Swapping residues in an antibody Fv against a Populus DUF4371 protein

The target is a DUF4371 domain-containing protein from Populus, or possibly one domain of it.

Target sequence: MEDQMFQILRLSYDCLDDSGQQCFVYCALFDERHKIVKGVLIESFIKEGIIKEMSRQATLDNGHSILDRLENVCLLERIDGGSVVKMHDLLRDMVIQILDEYSLVTSIFINTIMHNFLNRLS

Starting Fv, numbered sequentially along each chain (H: marks heavy, L: marks light, and target residues have no prefix): VH: EVQLLESGPGLVKPSQTLSLTCTVSGGSVSNFFSIWSWIRQHPGKGLEWIGYISASEITIYNPSLKSRVAMSVDTSKNQFSLTLSSVTAADTAVYYCARYQILKPSSVIWGQGTLVTVSS VL: DIQMTQSPSSLSASVGDRVTIACRASQSIRNFLNWYQQKPGKAPKLLIYAASNLQSGVPSRFSGSGSGTDFTLTISSVRPEDFATYFCQQLYSPTWTFGQGTKVDIK

The two are predicted to dock like this:
Amino acid sequence: MEDQMFQILRLSYDCLDDSGQQCFVYCALFDERHKIVKGVLIESFIKEGIIKEMSRQATLDNGHSILDRLENVCLLERIDGGSVVKMHDLLRDMVIQILDEYSLVTSIFINTIMHNFLNRLS
Amino acid sequence: EVQLLESGPGLVKPSQTLSLTCTVSGGSVSNFFSIWSWIRQHPGKGLEWIGYISASEITIYNPSLKSRVAMSVDTSKNQFSLTLSSVTAADTAVYYCARYQILKPSSVIWGQGTLVTVSS
Amino acid sequence: DIQMTQSPSSLSASVGDRVTIACRASQSIRNFLNWYQQKPGKAPKLLIYAASNLQSGVPSRFSGSGSGTDFTLTISSVRPEDFATYFCQQLYSPTWTFGQGTKVDIK
């Protein structure tokens, strides 16, 4: 049952475009208890070069469209009427599996990414 | 589409510092998941990896070159750069920049290469 | 440091021949191996990633196999445009290494 759920969720991830996949993996850096306002998350996507900066409205629309897709395929959970999102712990486990699948170098980068990310939040 | 273009002097004198810049278009040098690499190829020889730098400025260098190599990222110009100090004729090569993607192993982008000749 | 040894260093083949190129790692690299094709005056082109996955746009006559330490690139029926130099690259270690290359010439 849980293995079938991970296979379905993995297929949802695999069907995302590059920006969607990067946005999803980036969200895994947040603590599981951390609820993130969508506006703050979209600003982070812009800052980290994950989504292209365009006109203000177009950038916000693109960011929200990506988050909507992630919510619609159950890769993110909508909270507080849809203004806030969070990621379930099982999906964080899936992200770790995805990163390990791609290279051993990714393990070193995961540790450094986590460290740099937490420093920027403080 | 992401495209890479190497630039720098084609001729460098021995003992000087070689400086190369890779200009990124169609993407951002600041991308969190990208790894920016330099690779060189000596005349008639194989490929030699020089090193890479991430957008977080984590660097890993080829141990044989580590004492002479530095890499940096310039987000304002959307570029990443290589310096190689104390060059000799043995550093004559075609220099390539390349982009690897942590989340997409199939996404490997190469520049066209630039010849650097070290000659007295 | 992980050494990558290719064999043969060069080979000659006729159009239609089956070509096999070997790449051996000095220690296990799992499947973290890329194959590249390079033509004179051009940058390398990715053919195979993760040992066996064919890059988009690469003809199906190319295939990769192997894991651990022993890897093979195969061209099932060589075409005139396949005469080039082929490189393997390990991406398992933080310090990447390339094989020495295999030149494939027309007989």
């Amino acid at each position: 049952m849980e293995d079938q759920m991970f296979q379905i969720l993995r297929l949802s991830y695999d069907c995302l475009d590059d920006s969607g996949q990067q946005c999803f993996v980036y969200c895994a850096l947040f603590d599981e208890r951390h609820k993130i306002v969508k506006g703050v998350l979209i600003e982070s996507f812009i800052k980290e070069g994950i989504i292209k900066e365009m006109s203000r409205q177009a950038t916000l629309d693109n960011g929200h469209s990506i988050l909507d897709r992630l919510e619609n395929v159950c890769l993110l959970e909508r909270i507080d009427g849809g203004s806030v999102v969070k990621m379930h712990d099982l999906l964080r486990d899936m992200v770790i599996q995805i990163l390990d699948e791609y290279s051993l170098v990714t393990s070193i980068f995961i540790n450094t990414i986590m460290h740099n990310f937490l420093n920027r939040l403080s | 589409e992401v495209q890479l273009l190497e630039s720098g002097p084609g001729l460098v004198k021995p003992s000087q510092t070689l400086s190369l810049t890779c200009t990124v278009s169609g993407g951002s040098v600041s991308n969190f998941f990208s790894i920016w690499s330099w690779i060189r190829q000596h005349p008639g020889k194989g490929l030699e990896w020089i090193g890479y730098i991430s957008a977080s400025e984590i660097t890993i260098y080829n141990p044989s070159l580590k004492s002479r190599v530095a890499m940096s990222v310039d987000t304002s110009k959307n570029q990443f750069s290589l310096t190689l100090s104390s060059v000799t004729a043995a550093d004559t090569a075609v220099y390539y920049c390349a982009r690897y993607q942590i989340l997409k192993p199939s996404s490997v982008i190469w520049g066209q290469g630039t010849l650097v000749t070290v000659s007295s | 440091d992980i050494q990558m040894t290719q064999s043969p260093s060069s080979l000659s083949a006729s159009v239609g021949d089956r070509v096999t190129i070997a790449c051996r790692a000095s220690q296990s690299i799992r499947n973290f191996l890329n194959w590249y094709q390079q033509k004179p005056g051009k940058a390398p082109k990715l053919l195979i990633y993760a040992a066996s996955n064919l890059q988009s746009g690469v003809p199906s006559r190319f295939s990769g196999s192997g894991s651990g330490t022993d890897f093979t690139l195969t061209i099932s029926s060589v075409r005139p445009e396949d005469f080039a130099t082929y490189f393997c690259q390990q991406l398992y270690s933080p310090t990447w290494t390339f094989g020495q290359g295999t030149k494939v010439d027309i007989k």

Every structure here, and every gain, loss or lack of change in binding, is a computational estimate rather than a measurement.

Step 1. Problem: Should H:Q101T go into the affinity-maturation round? Solution: Optional; predicted binding seems unaffected. In CDR-H3, H:Gln101 only grazes the target's Gln22, and threonine only grazes Leu104, so apparently little is lost or gained. The starting design remains the reference, the best so far, on which the next swap is made.

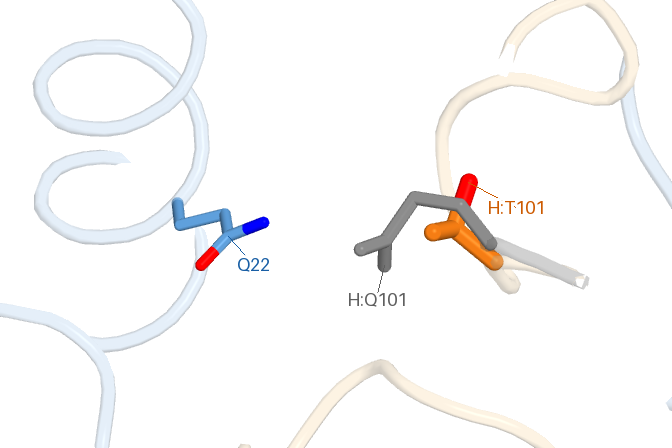
H:Q101T beside target Gln22, with the old side chain in gray, the new one in orange and the target in blue. The close-ups each come from a single predicted structure, whose polar contacts are dashed; the text follows the consensus of the predictions, so the two can differ.

Step 2. Problem: What is your best estimate of whether H:S56E strengthens, weakens or preserves binding? Solution: Preserves it, by this prediction. H:Ser56 in CDR-H2 has no lasting partner. Glutamate forms a salt bridge with Arg120 but also approaches the negatively charged Glu48, so attraction and repulsion may cancel. H:Ile58 picks up Phe109, without evident benefit. The reference stands.

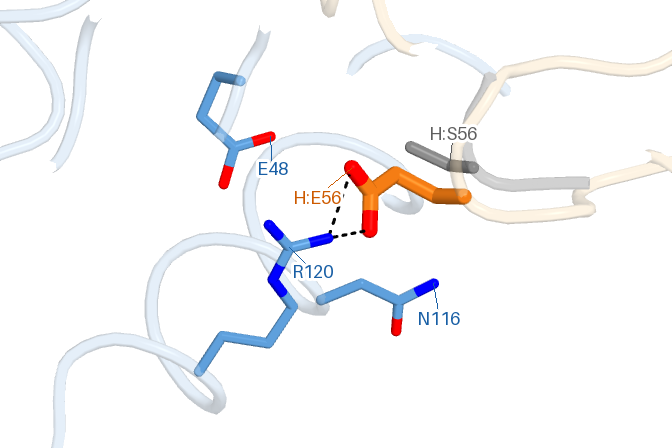
H:S56E with target Glu48, Asn116 and Arg120.

Step 3. Problem: Does H:N31R give better affinity than the reference has? Solution: No, far poorer predicted affinity. H:Asn31 in CDR-H1 hydrogen-bonds to Gln22 and the backbone of Gly49. With arginine, the Fv cannot be placed reliably, so its new contacts are unknown. A long, charged side chain probably cannot reproduce the bonds of a short amide. Asparagine stays.

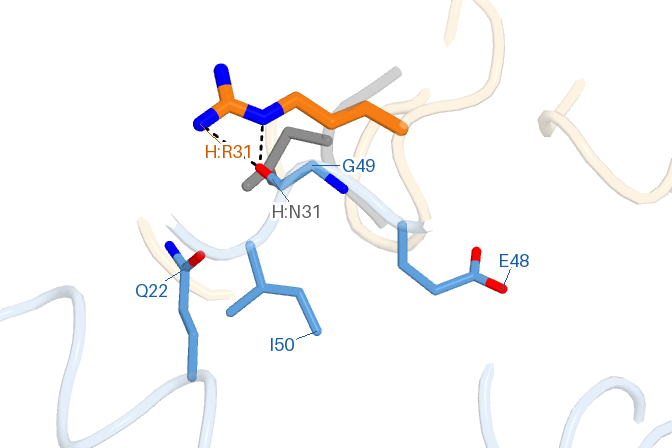
H:N31R with target Gln22, Glu48, Gly49 and Ile50.

Step 4. Problem: Could you let me know whether H:F33R is likely to hurt the interaction? Solution: Yes, it is predicted to hurt badly. H:Phe33 in CDR-H1 nestles against Gln22, Val25, Tyr26 and Ile50, while the arginine variant yields no trustworthy bound arrangement. Burying a charge in this largely nonpolar patch is probably too costly. The swap is dropped.

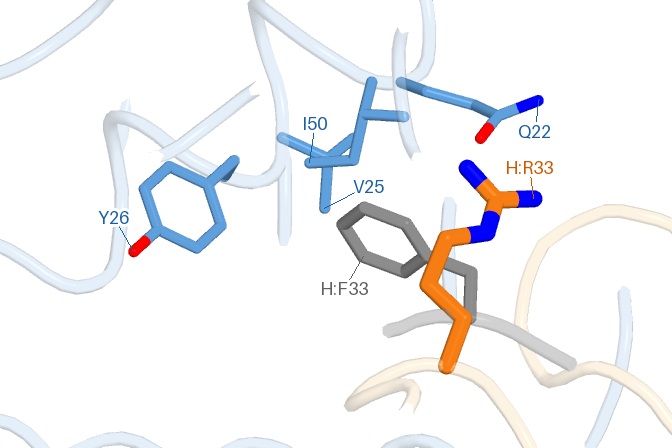
H:F33R with target Gln22, Val25, Tyr26 and Ile50.

Step 5. Problem: Does L:R30Y belong in the affinity-maturation round? Solution: Optional; modelled binding is about the same. L:Arg30 in CDR-L1 merely brushes Asp100, and tyrosine finds no consistent partner. The arginine seems to contribute little at this stage, but it remains in the reference.

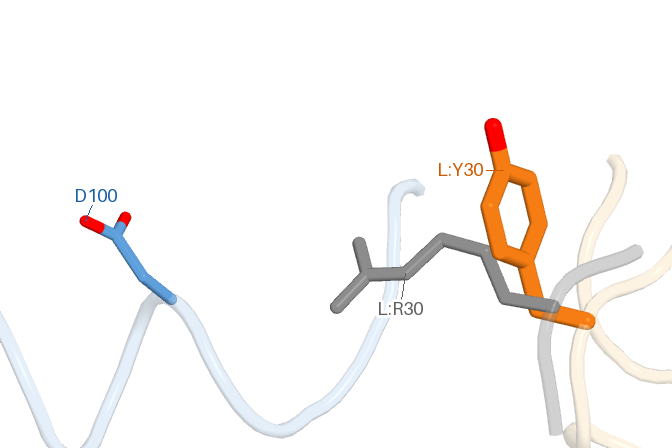
L:R30Y with target Asp100.

Step 6. Problem: Would you estimate that H:S56N strengthens, weakens or preserves binding? Solution: Preserves it, as computed. Serine makes no stable contact, and asparagine just skims Glu48. Together with step 2, this suggests a tolerant position at the rim of the interface. Serine stays.

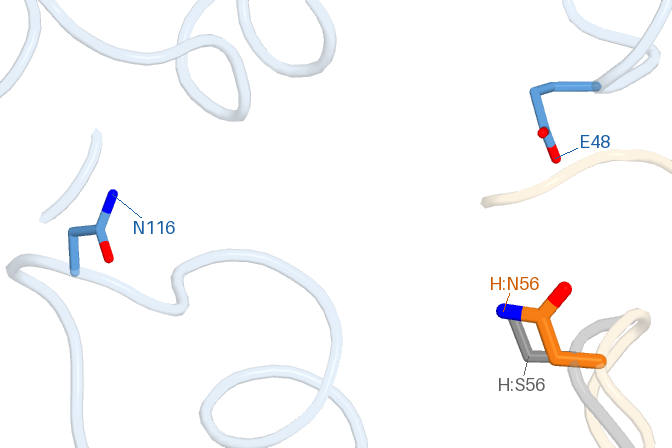
H:S56N with target Glu48 and Asn116.

Step 7. Problem: Does L:P94N give the Fv better affinity than the reference? Solution: Yes, better predicted affinity. L:Pro94 in CDR-L3 has no regular hold on the target, whereas asparagine hydrogen-bonds to Thr106. Unlike proline, asparagine has a side chain that can donate and accept hydrogen bonds, which plausibly explains the gain. This variant becomes the reference.

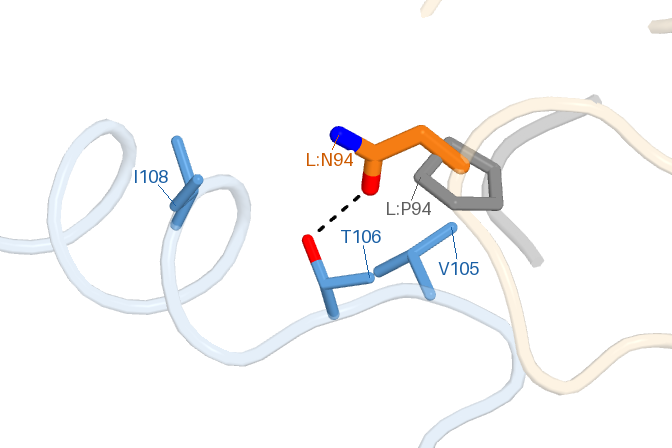
L:P94N with target Val105, Thr106 and Ile108.

Step 8. Problem: Could you tell me whether H:S54I is likely to hurt the interaction? Solution: No, it is actually predicted to help. H:Ser54 in CDR-H2 engages nothing consistently, but isoleucine lies against Phe109. A larger, nonpolar side chain probably suits this hydrophobic face of the target helix. Elsewhere, L:Phe32 settles against Ser103, as in the starting design. H:S54I joins L:P94N in the reference.

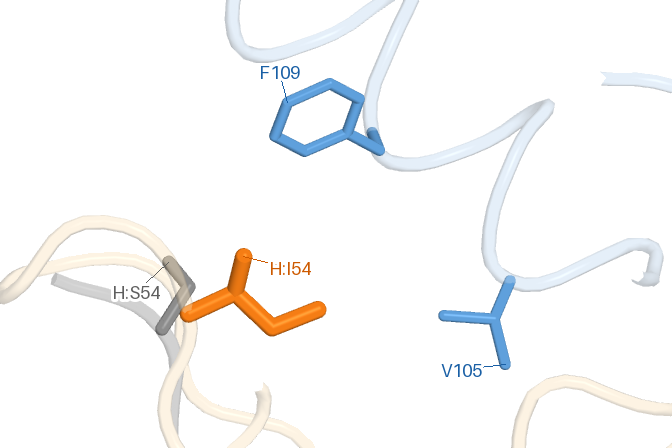
H:S54I with target Val105 and Phe109.

Step 9. Problem: Should H:F33L go into the affinity-maturation round? Solution: Optional; computed binding seems unaffected. Phenylalanine contacts Gln22, Val25, Tyr26, Ile50 and Phe109, of which leucine keeps only Gln22. Its neighbours adjust, perhaps in compensation: H:Asn31 bonds to the backbone of Glu48 instead of Gly49, and H:Phe32 trades Ile113 for Val25. Given step 4, nonpolar character seems to matter more here than a ring. The reference is unchanged.

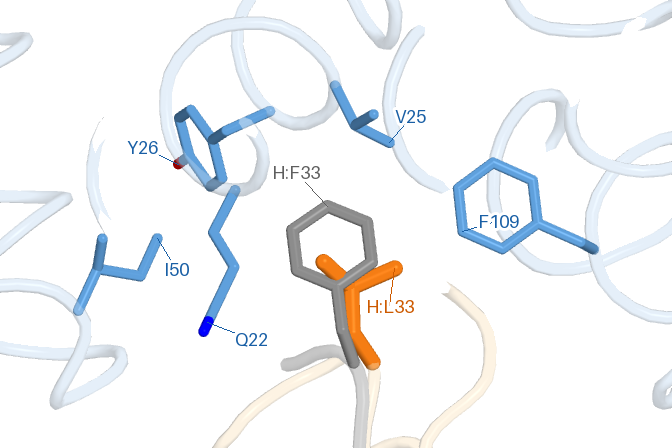
H:F33L with target Gln22, Val25, Tyr26, Ile50 and Phe109.

Step 10. Problem: By your best estimate, does H:E57Q strengthen, weaken or preserve binding? Solution: Preserves it, according to the prediction. H:Glu57 in CDR-H2 lacks a steady partner, and glutamine scarcely reaches Arg120, so the charge appears unimportant. L:Trp96 loses its contact with Val105 at no evident cost. Glutamate stays.

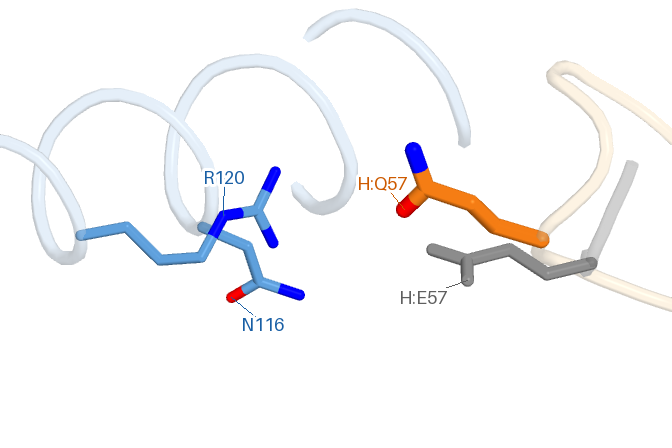
H:E57Q with target Asn116 and Arg120.

Step 11. Problem: Does H:I54L/H:P105K give better affinity than the reference has? Solution: No, much poorer modelled affinity. H:Ile54 rests on Phe109, whereas leucine only brushes Thr112. H:Pro105 in CDR-H3 rests on Tyr102, whereas lysine holds on to nothing. H:Tyr52 also leaves Val105. Lost nonpolar contact is the likely cause, but the blame cannot be divided between the swaps. Neither is kept.

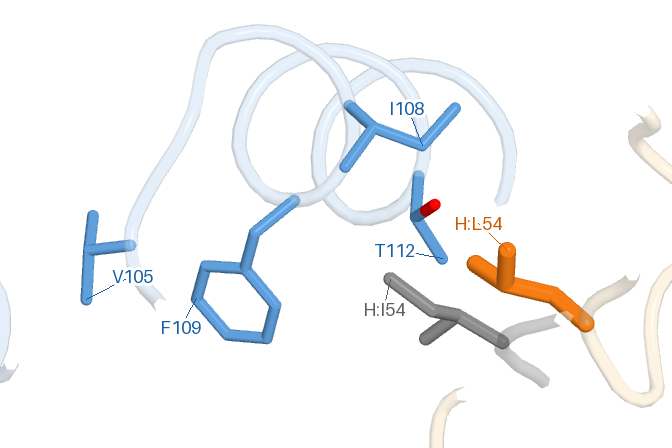
H:I54L with target Val105, Ile108, Phe109 and Thr112.

Step 12. Problem: Could you let me know whether H:F33L/L:F32T is likely to hurt the interaction? Solution: No, the pair is expected to help. H:Leu33 retains Gln22 and Phe109 while giving up Val25, Tyr26 and Ile50. In CDR-L1, L:Thr32 sits against Ser103, as phenylalanine does in the reference. H:Ile54 gains Ile108, H:Phe32 trades Ile113 for Val25 and rearranges its bond to Glu48, and H:Asn31 releases Gly49. Since H:F33L alone is neutral in step 9, L:F32T seems to contribute, either by itself or in concert with leucine. A small polar side chain may suit Ser103 better, though the contacts do not settle this. Both swaps enter the reference.

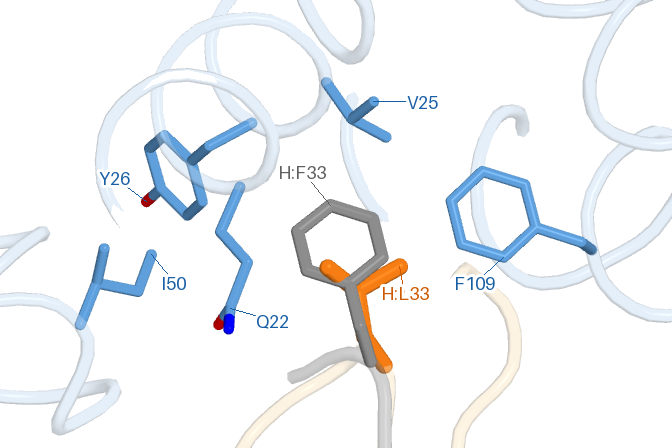
H:F33L, one swap of the pair, with target Gln22, Val25, Tyr26, Ile50 and Phe109.

Step 13. Problem: Should H:I58R be included in the affinity-maturation round? Solution: No; it seems to undermine predicted binding severely. H:Ile58 in CDR-H2 covers Ile108, Thr112 and Ile113, and arginine keeps the first two but loses Ile113. H:Tyr52 also parts from Ile108, and CDR-H1 contacts shift, with H:Phe32 losing Leu29 and gaining Ile113. A charged group probably fits poorly on this mostly hydrophobic helix face. Isoleucine stays.

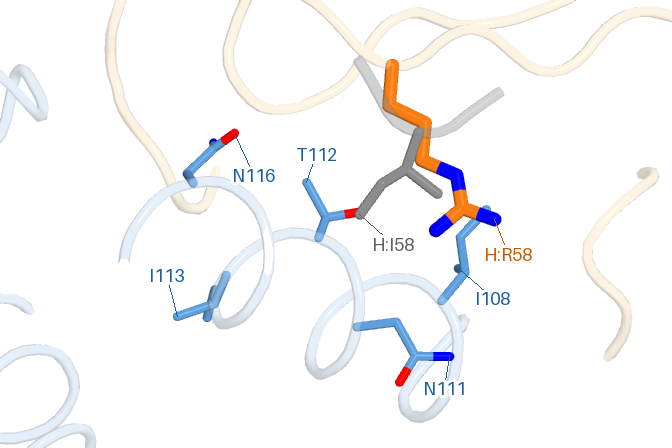
H:I58R with target Ile108, Asn111, Thr112, Ile113 and Asn116.

Step 14. Problem: Could you estimate whether H:L103I strengthens, weakens or preserves binding? Solution: Strengthens it, by this prediction. In CDR-H3, both side chains lean on Gln22 and Val25, but isoleucine meets Gln21 in place of Tyr102. H:Leu33 gains Val25 as well. The two residues are equal in size and both nonpolar, so the benefit probably comes from shape, with branching nearer the backbone fitting this helix better. The swap is carried into the reference.

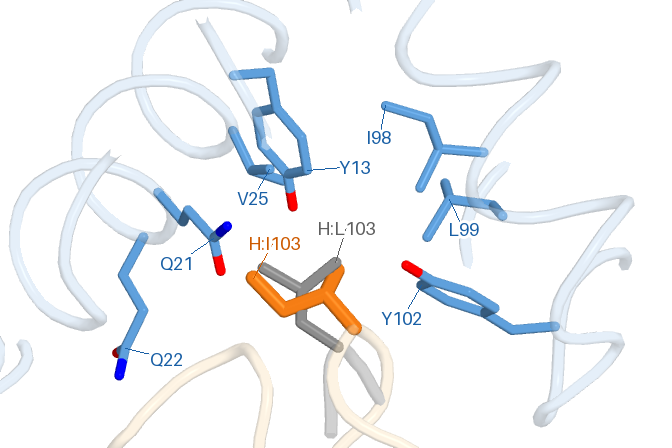
H:L103I with target residues including Gln21, Gln22, Val25 and Tyr102.

Step 15. Problem: Does H:I58P give the Fv better affinity than the reference? Solution: No, far poorer computed affinity. Proline keeps none of isoleucine's contacts with Ile108, Thr112 and Ile113. Among other shifts in CDR-H1, H:Ser30 loses its bond to the Lys47 backbone and H:Phe32 leaves Leu29. Proline may also distort CDR-H2. With step 13, this suggests the position needs both reach and nonpolar character. The reference stands.

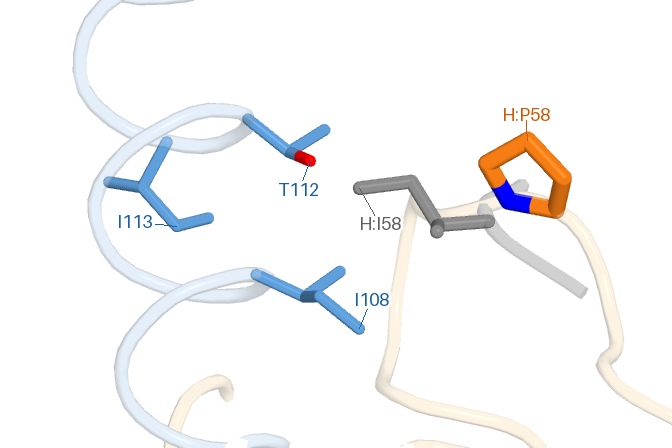
H:I58P with target Ile108, Thr112 and Ile113.

Step 16. Problem: Would you tell me whether H:F32M is likely to hurt the interaction? Solution: Yes, a large loss is predicted. H:Phe32 in CDR-H1 fits among Val25, Tyr26, Leu29, Glu48 and Phe109. Methionine keeps the hydrogen bond from its backbone to Glu48, but its side chain lies against Ile113 and Phe117 instead. H:Ile54 gains Ile113, while H:Pro105 loses Leu104 and L:Arg30 loses a salt bridge with Asp100. A flexible chain apparently cannot fill the site as the flat ring does. Phenylalanine stays.

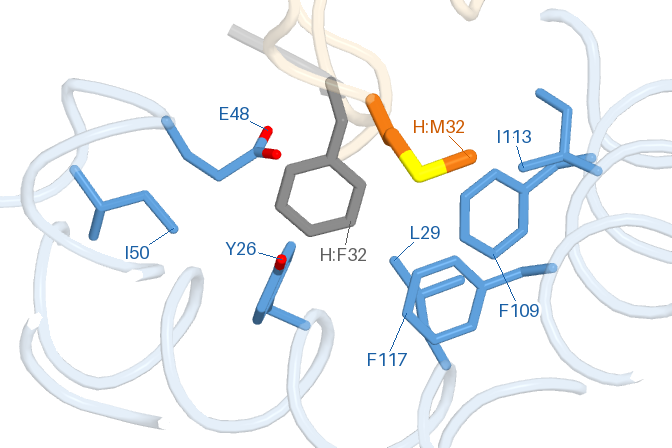
H:F32M with target residues including Tyr26, Leu29, Glu48, Phe109, Ile113 and Phe117.

Step 17. Problem: Should H:P105S go into the affinity-maturation round? Solution: No; modelled binding falls sharply. H:Pro105 presses against Tyr102 and Leu104, whereas serine hardly reaches Tyr102, and L:Arg30 loses its hydrogen bond to Ser103. Proline probably supplies both nonpolar surface and loop rigidity, and its removal may also account for part of the loss in step 11. The swap is dropped.

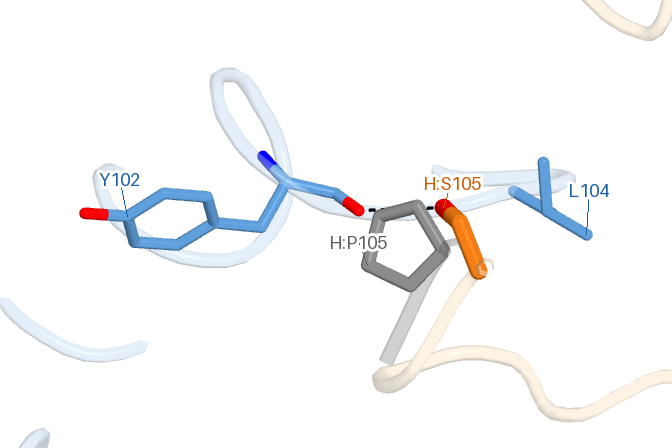
H:P105S with target Tyr102 and Leu104.

The best design overall is the reference from step 14. It carries H:F33L/H:S54I/H:L103I/L:F32T/L:P94N and is predicted to bind far better than the starting Fv, with a confidently modelled interface.

Final sequence: VH: EVQLLESGPGLVKPSQTLSLTCTVSGGSVSNFLSIWSWIRQHPGKGLEWIGYIIASEITIYNPSLKSRVAMSVDTSKNQFSLTLSSVTAADTAVYYCARYQIIKPSSVIWGQGTLVTVSS VL: DIQMTQSPSSLSASVGDRVTIACRASQSIRNTLNWYQQKPGKAPKLLIYAASNLQSGVPSRFSGSGSGTDFTLTISSVRPEDFATYFCQQLYSNTWTFGQGTKVDIK

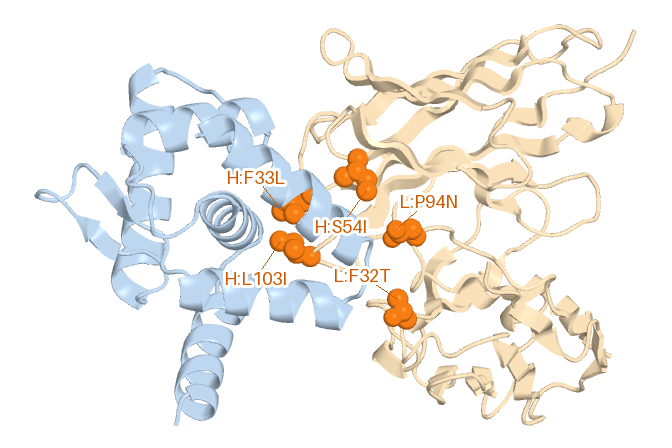
The whole final complex, with the target in pale blue, the Fv in pale orange and the side chains that differ from the start as orange spheres.

What does this target want from a binder? The predictions favor closely fitted nonpolar side chains against its helices. These are an aromatic ring at H:32 among Val25, Tyr26, Leu29 and Phe109, leucine or phenylalanine at H:33, and isoleucine at H:103 against Gln21, Gln22 and Val25. They also favor proline at H:105 against Tyr102 and Leu104, isoleucine at H:58 across Ile108, Thr112 and Ile113, and isoleucine at H:54, which ends up on Val105.

Around that core, they favor short polar side chains. H:Asn31 bonds to Gln22 and the Glu48 backbone, L:Asn94 bonds to Ser107 in the final complex, and L:Thr32, tried only alongside H:Leu33, sits against Ser103. Salt bridges join H:Lys104 to Asp18 and L:Arg30 to Asp100, although no step isolates their worth.

The swaps tried at H:56, H:57, H:101 and L:30 make little predicted difference. The ones to avoid, by these estimates, are arginine at H:31, H:33 or H:58, proline at H:58, methionine at H:32 and serine at H:105, along with the pair H:I54L/H:P105K.